Side-chain swaps in a nanobody against a Psychrosphaera DUF1579 protein

The starting design was a 116-residue nanobody, modeled against a DUF1579 domain-containing protein from Psychrosphaera. All structures were computed, so every effect on binding is a prediction and not a measurement. Numbering runs sequentially along each chain, not by an antibody scheme.

Target sequence: MNMKKIYCLLLSITLFCSSPYIHSETSQEEQVHLNLMSNVIGGKWWLGTDSYKVFEWGLGRTQIKMKHFMIEAGNEYIVSEGFFYYSPDSFSIKGISTFQKKGKAPELLEYFGNVENGSLEFIYKSITLDGEIEIYTETWKWVNENQYQWMLVSLEDDIPAKKGVYIRKPN

Starting nanobody: QVQLQESGGGLVQAGGSLRLSCVASGRSLSSWLMVWFRQAPGKERKFVAAIHYGIILYAESVKGRFTISRDNAKNTVHLQMNSLKPEDTAVYYCHSLDPLTGEQYWGKGTQVTVSS

Predicted starting complex, target first:
């Protein structure tokens, strides 16, 4: 008979329900990865004049939520939403988002990455509605707290890497 | 300059196994993304598996049957292919990429043929 489990069910959402658990402490590596990505929080991150991303903390600062907007003829529309989080089972940053440009089929993006040499290095899968998968790498290399170099490489083609610079502007 | 050399291809019956290897020379690729692709006759080249540090990805069609692994001391990546099917017949290519610079290299490929 486990009185603590019965007591937790009766007192749901209380500190007593969480007392039987041994919480693992956040490792130093987990904090470093999440903290380096936390530099994106706040303002608008512009790629030229055509698009920007916004990053905000999610539940308990365990997630970084992302929205991606495009500008066409002075009108903005959202083209992507998602979030990033640290996965302790793989010791990596993971993310998931959907992406859809106007008039195009949507895609599911699954991100797998880490902080290496002061950069965020992602592999991501782009998954179409019919289940086709394309693989990309995407790298964010910080220049300073308000600027990062962005590079995107498709692993499916011989096309040269796409590069750009994201610059943070206040709201 | 990096060169990639695949080996371990061949003819095998359905249900059989093969182990592919890709040996890199010229520099250490321990910090590089290593990828296996395959191309069936008349088809587009398709992703099979990737490894980068502790991150491992598989195409859904091979998940549970193929295992990618890396031996950094030998500068080698492997693809263990079990429960092979005729649709796995393809030329298998090793590919490497430095995510920081975008530098990429391809191997020449190794043929895998799975007979009924």
């Amino acid at each position: 008979m486990n009185m603590k489990k019965i007591y937790c069910l009766l007192l749901s959402i209380t500190l007593f329900c969480s007392s039987p658990y041994i919480h693992s402490e956040t490792s130093q590596e987990e904090q470093v990865h999440l903290n380096l990505m936390s530099n994106v929080i706040g303002g608008k991150w512009w790629l030229g004049t055509d698009s920007y991303k916004v990053f905000e903390w999610g539940l308990g600062r365990t997630q970084i939520k992302m929205k991606h907007f495009m500008i066409e003829a002075g009108n903005e529309y959202i083209v992507s939403e998602g979030f990033f989080y640290y996965s302790p089972d793989s010791f990596s940053i993971k993310g998931i988002s959907t992406f859809q440009k106007k008039g195009k089929a949507p895609e599911l993006l699954e991100y797998f990455g880490n902080v290496e040499n002061g950069s965020l290095e992602f592999i991501y899968k782009s998954i179409t509605l019919d289940g086709e998968i394309e693989i990309y790498t995407e790298t964010w290399k910080w220049v300073n707290e308000n600027q990062y170099q962005w590079m995107l490489v498709s692993l499916e083609d011989d096309i040269p890497a796409k590069k750009g610079v994201y610059i943070r502007k206040p709201n | 300059q990096v060169q990639l050399q695949e080996s371990g291809g061949g003819l095998v019956q359905a249900g059989g196994s093969l182990r592919l290897s890709c040996v890199a020379s010229g520099r250490s690729l321990s910090s590089w993304l290593m990828v296996w692709f395959r191309q069936a006759p008349g088809k587009e080249r398709k992703f099979v598996a990737a490894i980068h540090y502790g991150i491992i990805l598989y195409a859904e069609s091979v998940k549970g049957r193929f295992t990618i692994s890396r031996d950094n001391a030998k500068n080698t990546v492997h693809l263990q292919m079990n429960s092979l099917k005729p649709e796995d017949t393809a030329v298998y290519y090793c590919h490497s990429l430095d995510p920081l610079t975008g530098e990429q290299y391809w191997g020449k490929g190794t043929q895998v043929t799975v007979s009924s």

The nanobody lay across a set of target strands. In CDR2, His52 hydrogen-bonded to target Glu121, Tyr53 rested on target Glu116, and Ile55 and Leu57 covered target Phe112. In CDR3, Leu97 met target Thr137 and Val153, while Pro99 and Leu100 leaned on target Glu121. Leu33 of CDR1 touched target Ile123 and Leu155. From the framework, Phe37 and Phe47 reached target Leu155 and Ile135, respectively, and Lys46 formed a salt bridge with target Glu132.

1. With asparagine in place of Gly54 in CDR2, the first variant was predicted to bind more tightly. Glycine had made no lasting contact. The new amide hydrogen-bonded to target Asn114 and to the backbone of target Ser90 and Phe91, which probably explained the gain. This variant became the running best.

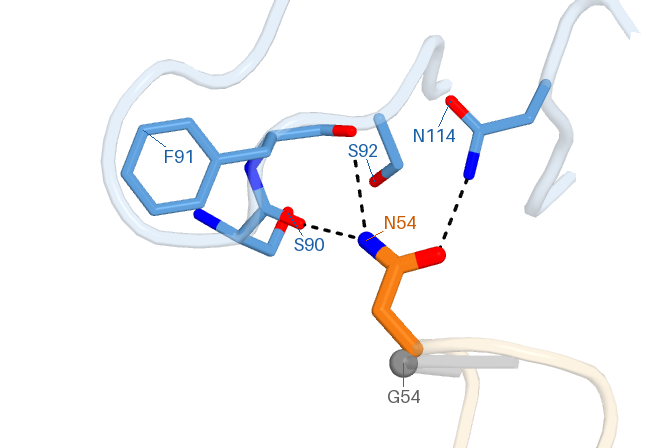
Asparagine in place of Gly54 near target Ser90, Phe91 and Asn114, with the old side chain gray, the new one orange and target residues blue. Each close-up shows one of several predicted models, with close polar atoms joined by dashes; the text follows the consensus of the predictions, so the two can differ.

2. Histidine in place of Tyr53 and glutamine in place of Ile55 ranked worse. His53 hydrogen-bonded to target Glu116, and Gln55 to target Ser92, but position 55 left target Gly113 and the binder's Asn54 lost its bond to target Asn114. The new polar contacts apparently did not make up for this, and neither swap was kept.

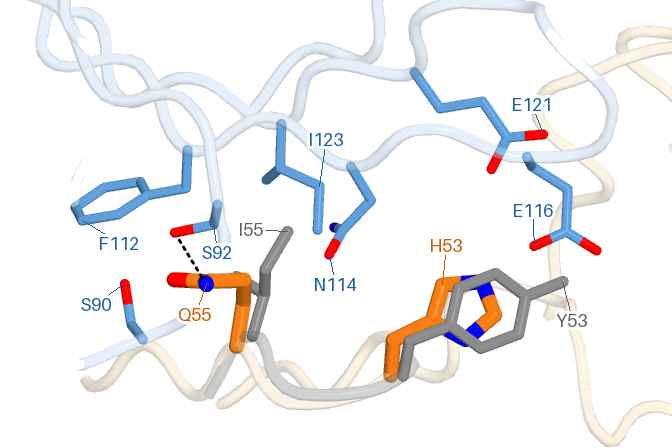
Histidine in place of Tyr53 and glutamine in place of Ile55, with target Ser92, Phe112, Asn114 and Glu116.

3. Leucine in place of Tyr53, together with phenylalanine in place of Pro99 in CDR3, increased predicted affinity. Leu53 lay against target Asn114 as well as Glu116. Phe99 preserved proline's contact with target Glu121 and its backbone hydrogen bond to target Thr139, while the ring reached target Phe122 and Thr137. Broader coverage plausibly outweighed small losses at the binder's Leu33 and His52, though neither swap could be credited alone. Both entered the running best.

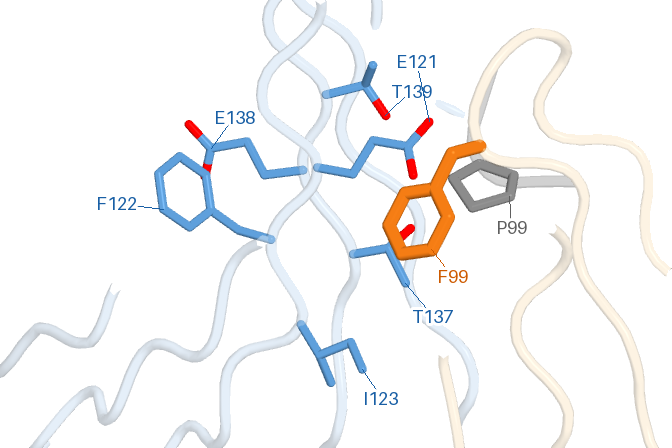
Phenylalanine in place of Pro99, with target Glu121, Phe122, Thr137 and Thr139.

4. Phenylalanine in place of Leu97 ranked about level with the running best. The ring added target Leu155 to leucine's contacts with target Thr137 and Val153, but the binder's Phe99 lost its backbone bond to target Thr139. The site seemed to accept extra bulk without rewarding it, and leucine stayed.

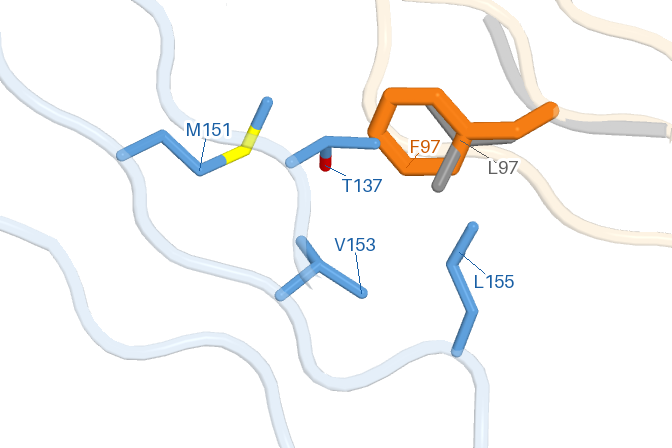
Phenylalanine in place of Leu97, with target Thr137, Val153 and Leu155.

5. Aspartate in place of Leu33, valine in place of Leu53 and threonine in place of Gly102 ranked far worse and were discarded. No reliable pose emerged, so the new contacts were unknown. Leu33 had rested on target Ile123, and a carboxylate beside that hydrocarbon would be costly to strip of water. Shortening Leu53, or enlarging Gly102 near target Met151 and Val153, could also have contributed.

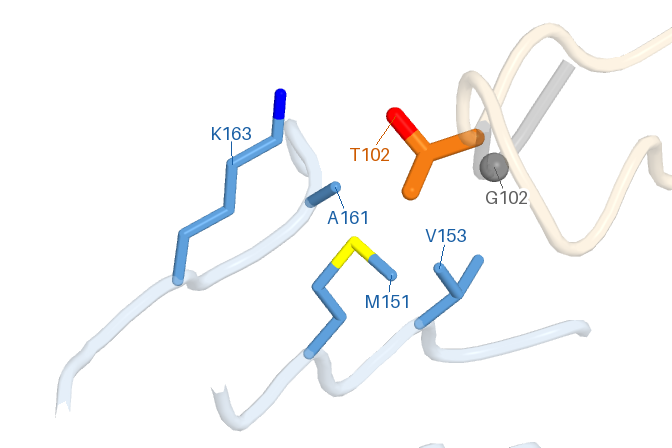
Threonine in place of Gly102, with target Met151 and Val153.

6. A variant with methionine in place of Leu33 and asparagine in place of Ile55 was predicted to bind more weakly. Met33 extended from target Ile123 to Thr137 and Leu155. Asn55, however, retained only target Phe112, whereas isoleucine had also covered target Ser92, Gly113 and Asn114. The binder's Asn54 again lost its bond to target Asn114. A polar residue at 55 looked the likelier liability, and both swaps were dropped.

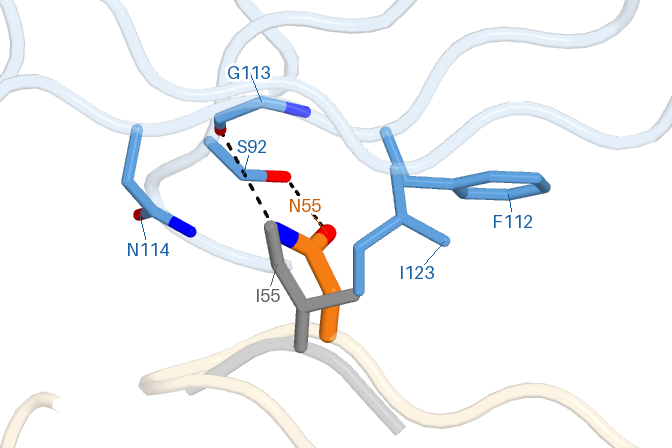
Asparagine in place of Ile55, with target Ser92, Phe112, Gly113 and Asn114.

7. Predicted affinity decreased sharply with arginine in place of His52 and lysine in place of Leu97. Arg52 turned the hydrogen bond with target Glu121 into a salt bridge. Lys97 hydrogen-bonded to target Thr137 but brought a charge beside target Val153 with no acidic partner, a plausible penalty. The binder's Phe99 also lost its backbone bond. The running best was unchanged.

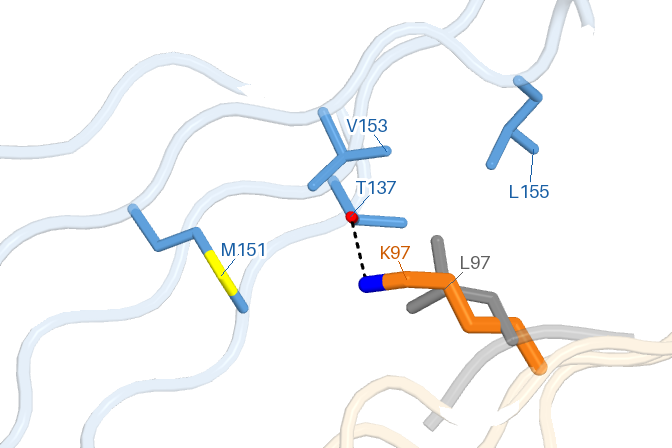
Lysine in place of Leu97, with target Thr137, Val153 and Leu155.

8. Proline in place of Leu57, glycine in place of Phe99 and glutamine in place of Gly102 were far inferior by the score, with no dependable pose. The swaps removed the leucine covering target Phe112 and Ile123 and the ring covering target Glu121, Phe122 and Thr137. Proline might also have distorted the binder's backbone. The causes could not be separated, and nothing was kept.

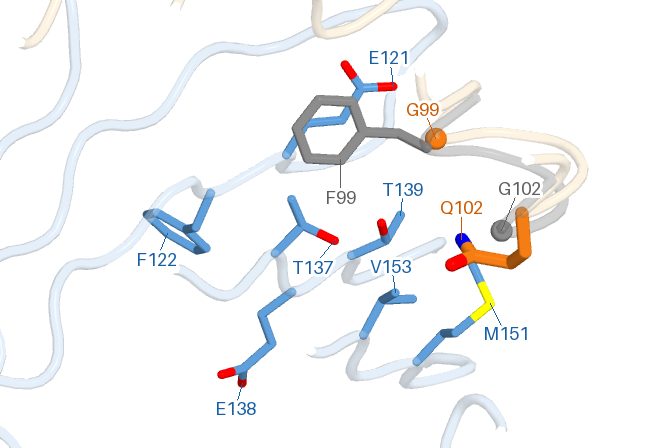
Glycine in place of Phe99 and glutamine in place of Gly102, laid onto the earlier design's pose near target Glu121, Phe122, Met151 and Val153.

9. The variant with valine in place of Ile55, valine in place of Phe99 and arginine in place of Gly102 ranked much worse and was set aside. Its position on the target was uncertain. Both valines offered less surface than the residues they replaced, and arginine put a long, charged chain where glycine had only grazed target Met151 and Val153. Any of these could have been responsible.

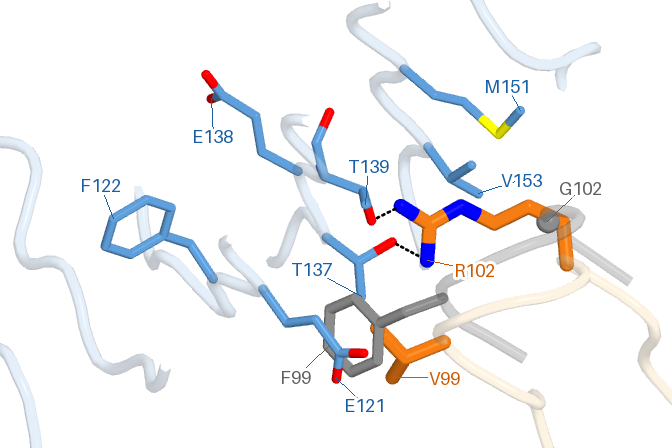
Valine in place of Phe99 and arginine in place of Gly102, with target Phe122, Thr137, Met151 and Val153.

10. With tyrosine in place of Asn54, arginine in place of Leu57 and tyrosine in place of Leu100, predicted affinity fell steeply. No trustworthy pose was found. The variant gave up the amide that had bonded to the target backbone, and Arg57 may have suited neither hydrophobic target Phe112 and Ile123 nor the nearby positive charge of target Lys125. None of the swaps carried forward.

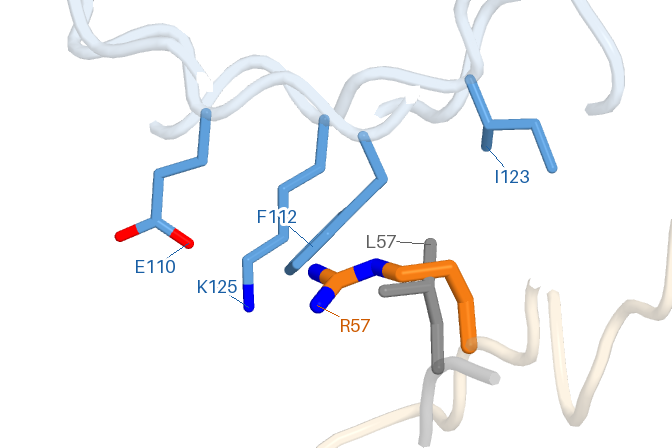
Arginine in place of Leu57, with target Phe112, Ile123 and Lys125.

11. Leucine in place of Trp32, arginine in place of His52 and alanine in place of Leu100 were superior by the score. Arg52 formed a salt bridge with target Glu121 and lay against target Ile123, while the binder's Gln104 gained a hydrogen bond to the backbone of target Ser154. Position 32 made no steady contact with either residue, and position 100 still only brushed target Met151. The salt bridge was an attractive explanation, though not an isolated one, and its presence here pointed to Lys97 as the problem in variant 7. All three swaps joined the running best.

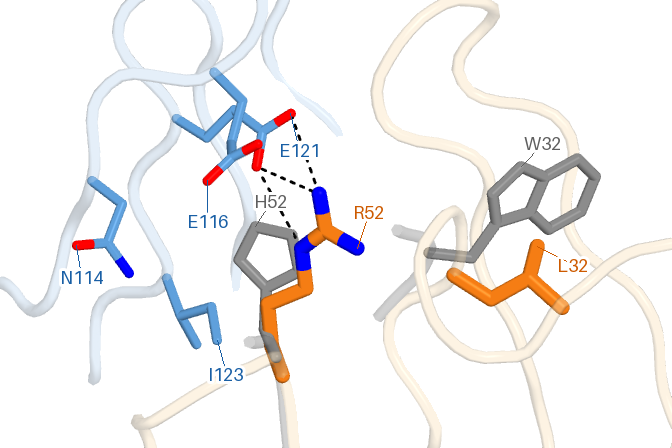
Arginine in place of His52 and leucine in place of Trp32, with target Glu116, Glu121 and Ile123.

12. Serine in place of Asn54, methionine in place of Thr101 and tyrosine in place of Gly102 ranked worse and were not retained. The shorter Ser54 reached the backbone of target Ser90 but not target Phe91 or Asn114. Met101 found no steady partner. Tyr102 settled on target Thr139 and Met151, while the binder's Phe99 slipped off target Phe122. The thinner hydrogen bonding at 54 was a likely cost.

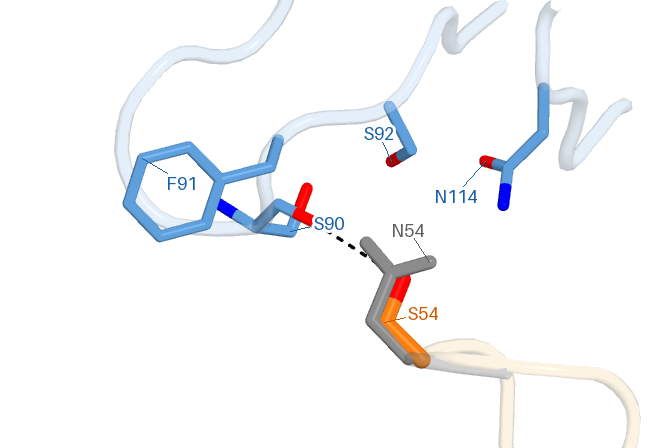
Serine in place of Asn54, with target Ser90, Phe91 and Asn114.

13. Phenylalanine in place of Leu97 and serine in place of Ala100 left predicted affinity essentially unchanged. Leucine by now touched target Thr137, Val153 and Leu155, so the ring found nothing new. Ser100 made no lasting contact, and the binder's Gln104 let go of target Val153 and Ser154. The running best stood.

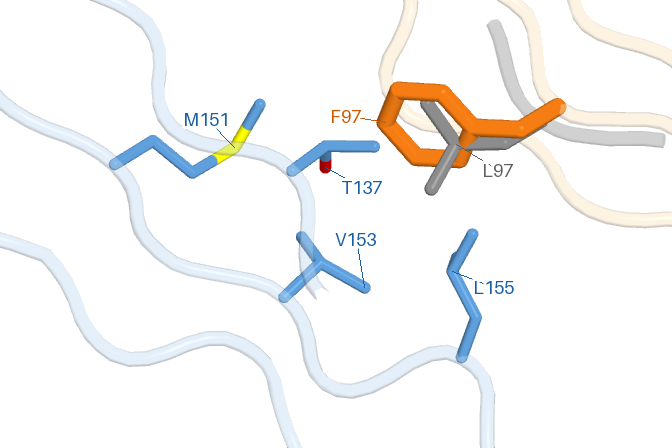
Phenylalanine in place of Leu97, with target Thr137, Val153 and Leu155.

14. Tyrosine in place of Leu53, isoleucine in place of Leu57 and isoleucine in place of Gln104 were predicted to bind more weakly. Tyr53 stayed on target Glu116, and Ile57 added target Lys125. Ile104 reached target Leu155 but lacked glutamine's bond to target Ser154, and the binder's Asn54 lost its bond to target Phe91. Added packing seemingly failed to replace these hydrogen bonds, and the variant was dropped.

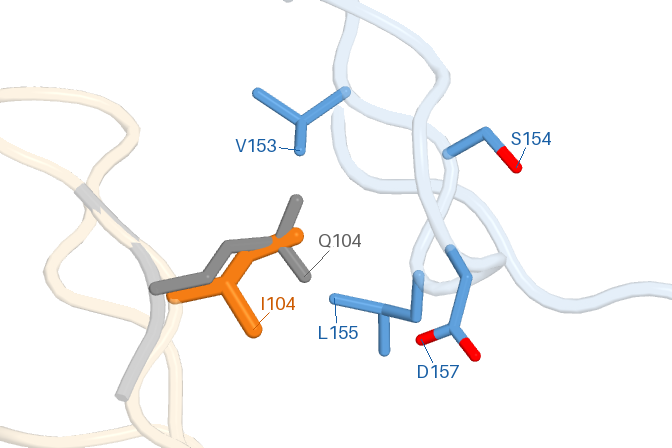
Isoleucine in place of Gln104, with target Val153, Ser154 and Leu155.

15. Glutamate in place of Ser31 in CDR1, with phenylalanine in place of Leu97, ranked about the same. Neither residue at 31 engaged the target, and Phe97 matched leucine's contacts. The binder's Lys63 no longer sat near the like-charged target Lys125, but this brought no evident benefit. Neither swap was adopted.

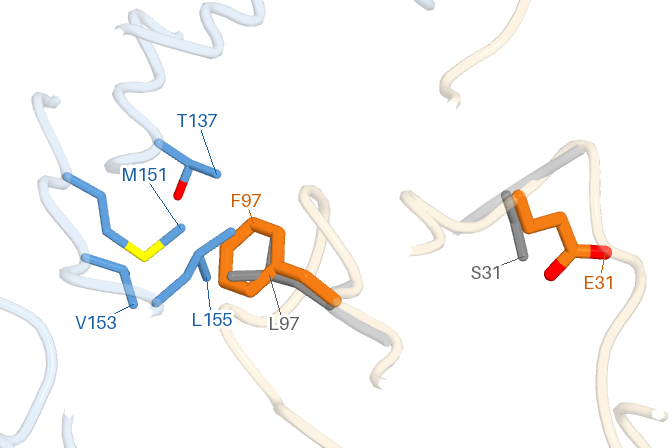
Glutamate in place of Ser31 and phenylalanine in place of Leu97, with target Thr137, Val153 and Leu155.

16. Phenylalanine in place of Leu97, on its own, made no clear difference to predicted affinity. It met the same target residues as leucine. The binder's Lys63 again moved away from target Lys125, and its Gln104 lost the bond to target Ser154, suggesting that this bond alone was not decisive. Leucine remained.

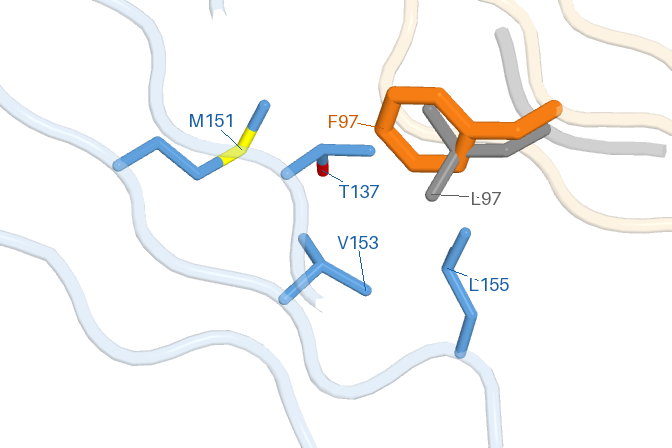
Phenylalanine in place of Leu97, with target Thr137, Met151, Val153 and Leu155.

17. Asparagine in place of Leu33, valine in place of Ile55 and glutamate in place of Thr101 ranked far worse and were rejected. Asn33 merely skimmed target Ile123, Val55 held target Phe112 but lost Gly113, and Glu101 hardly reached target Met151 or Lys163. The binder's Asn54 lost its bond to target Ser90. Looser hydrophobic packing probably outweighed a new hydrogen bond from the binder's Trp106 to target Asp158.

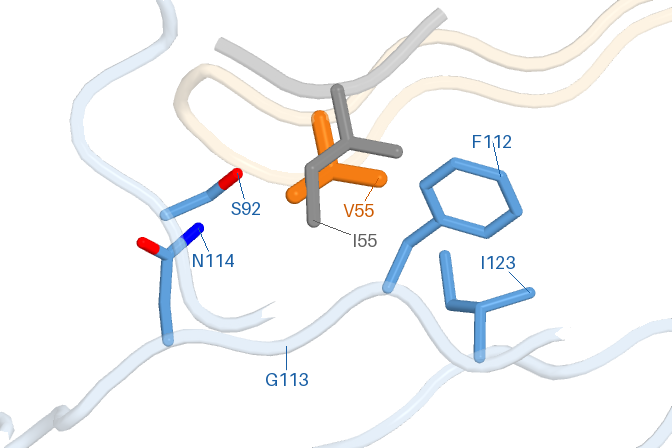
Valine in place of Ile55, with target Phe112 and Gly113.

Variant 11 was the best overall. It ranked far better than the start and had a confidently predicted interface, carrying the swaps to Leu32, Arg52, Leu53, Asn54, Phe99 and Ala100.

Final nanobody: QVQLQESGGGLVQAGGSLRLSCVASGRSLSSLLMVWFRQAPGKERKFVAAIRLNIILYAESVKGRFTISRDNAKNTVHLQMNSLKPEDTAVYYCHSLDFATGEQYWGKGTQVTVSS

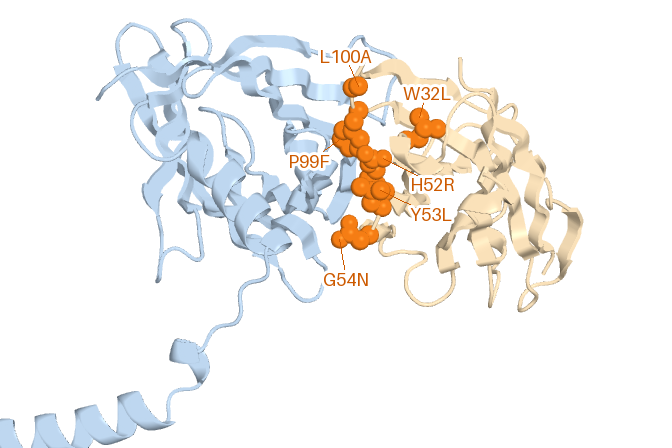
The final complex, with the target pale blue, the binder pale orange and side chains that differ from the start as orange spheres.

The predictions favored a hydrophobic core with well-placed polar anchors. Binder Leu33, Ile55 and Leu57 covered the patch around target Phe112 and Ile123, and leucine or phenylalanine served equally at binder position 97, over target Thr137, Val153 and Leu155. Framework Phe37, Lys46 and Phe47 kept their contacts but were never varied.

Asparagine at binder position 54, bonding to target Ser90, Phe91 and Asn114, was the only gain shown by a single swap. Arginine at 52 facing target Glu121, leucine at 53 on target Glu116 and phenylalanine at 99 by target Phe122 were favored in combination with other swaps. Binder positions 31, 32 and 100 ended up with little or no contact.

The predictions argued against polar or charged side chains at binder positions 33, 55, 57 and 97, against smaller ones at 54, 55 and 99, and against replacing Gly102, although each of these cautions came from variants with several swaps.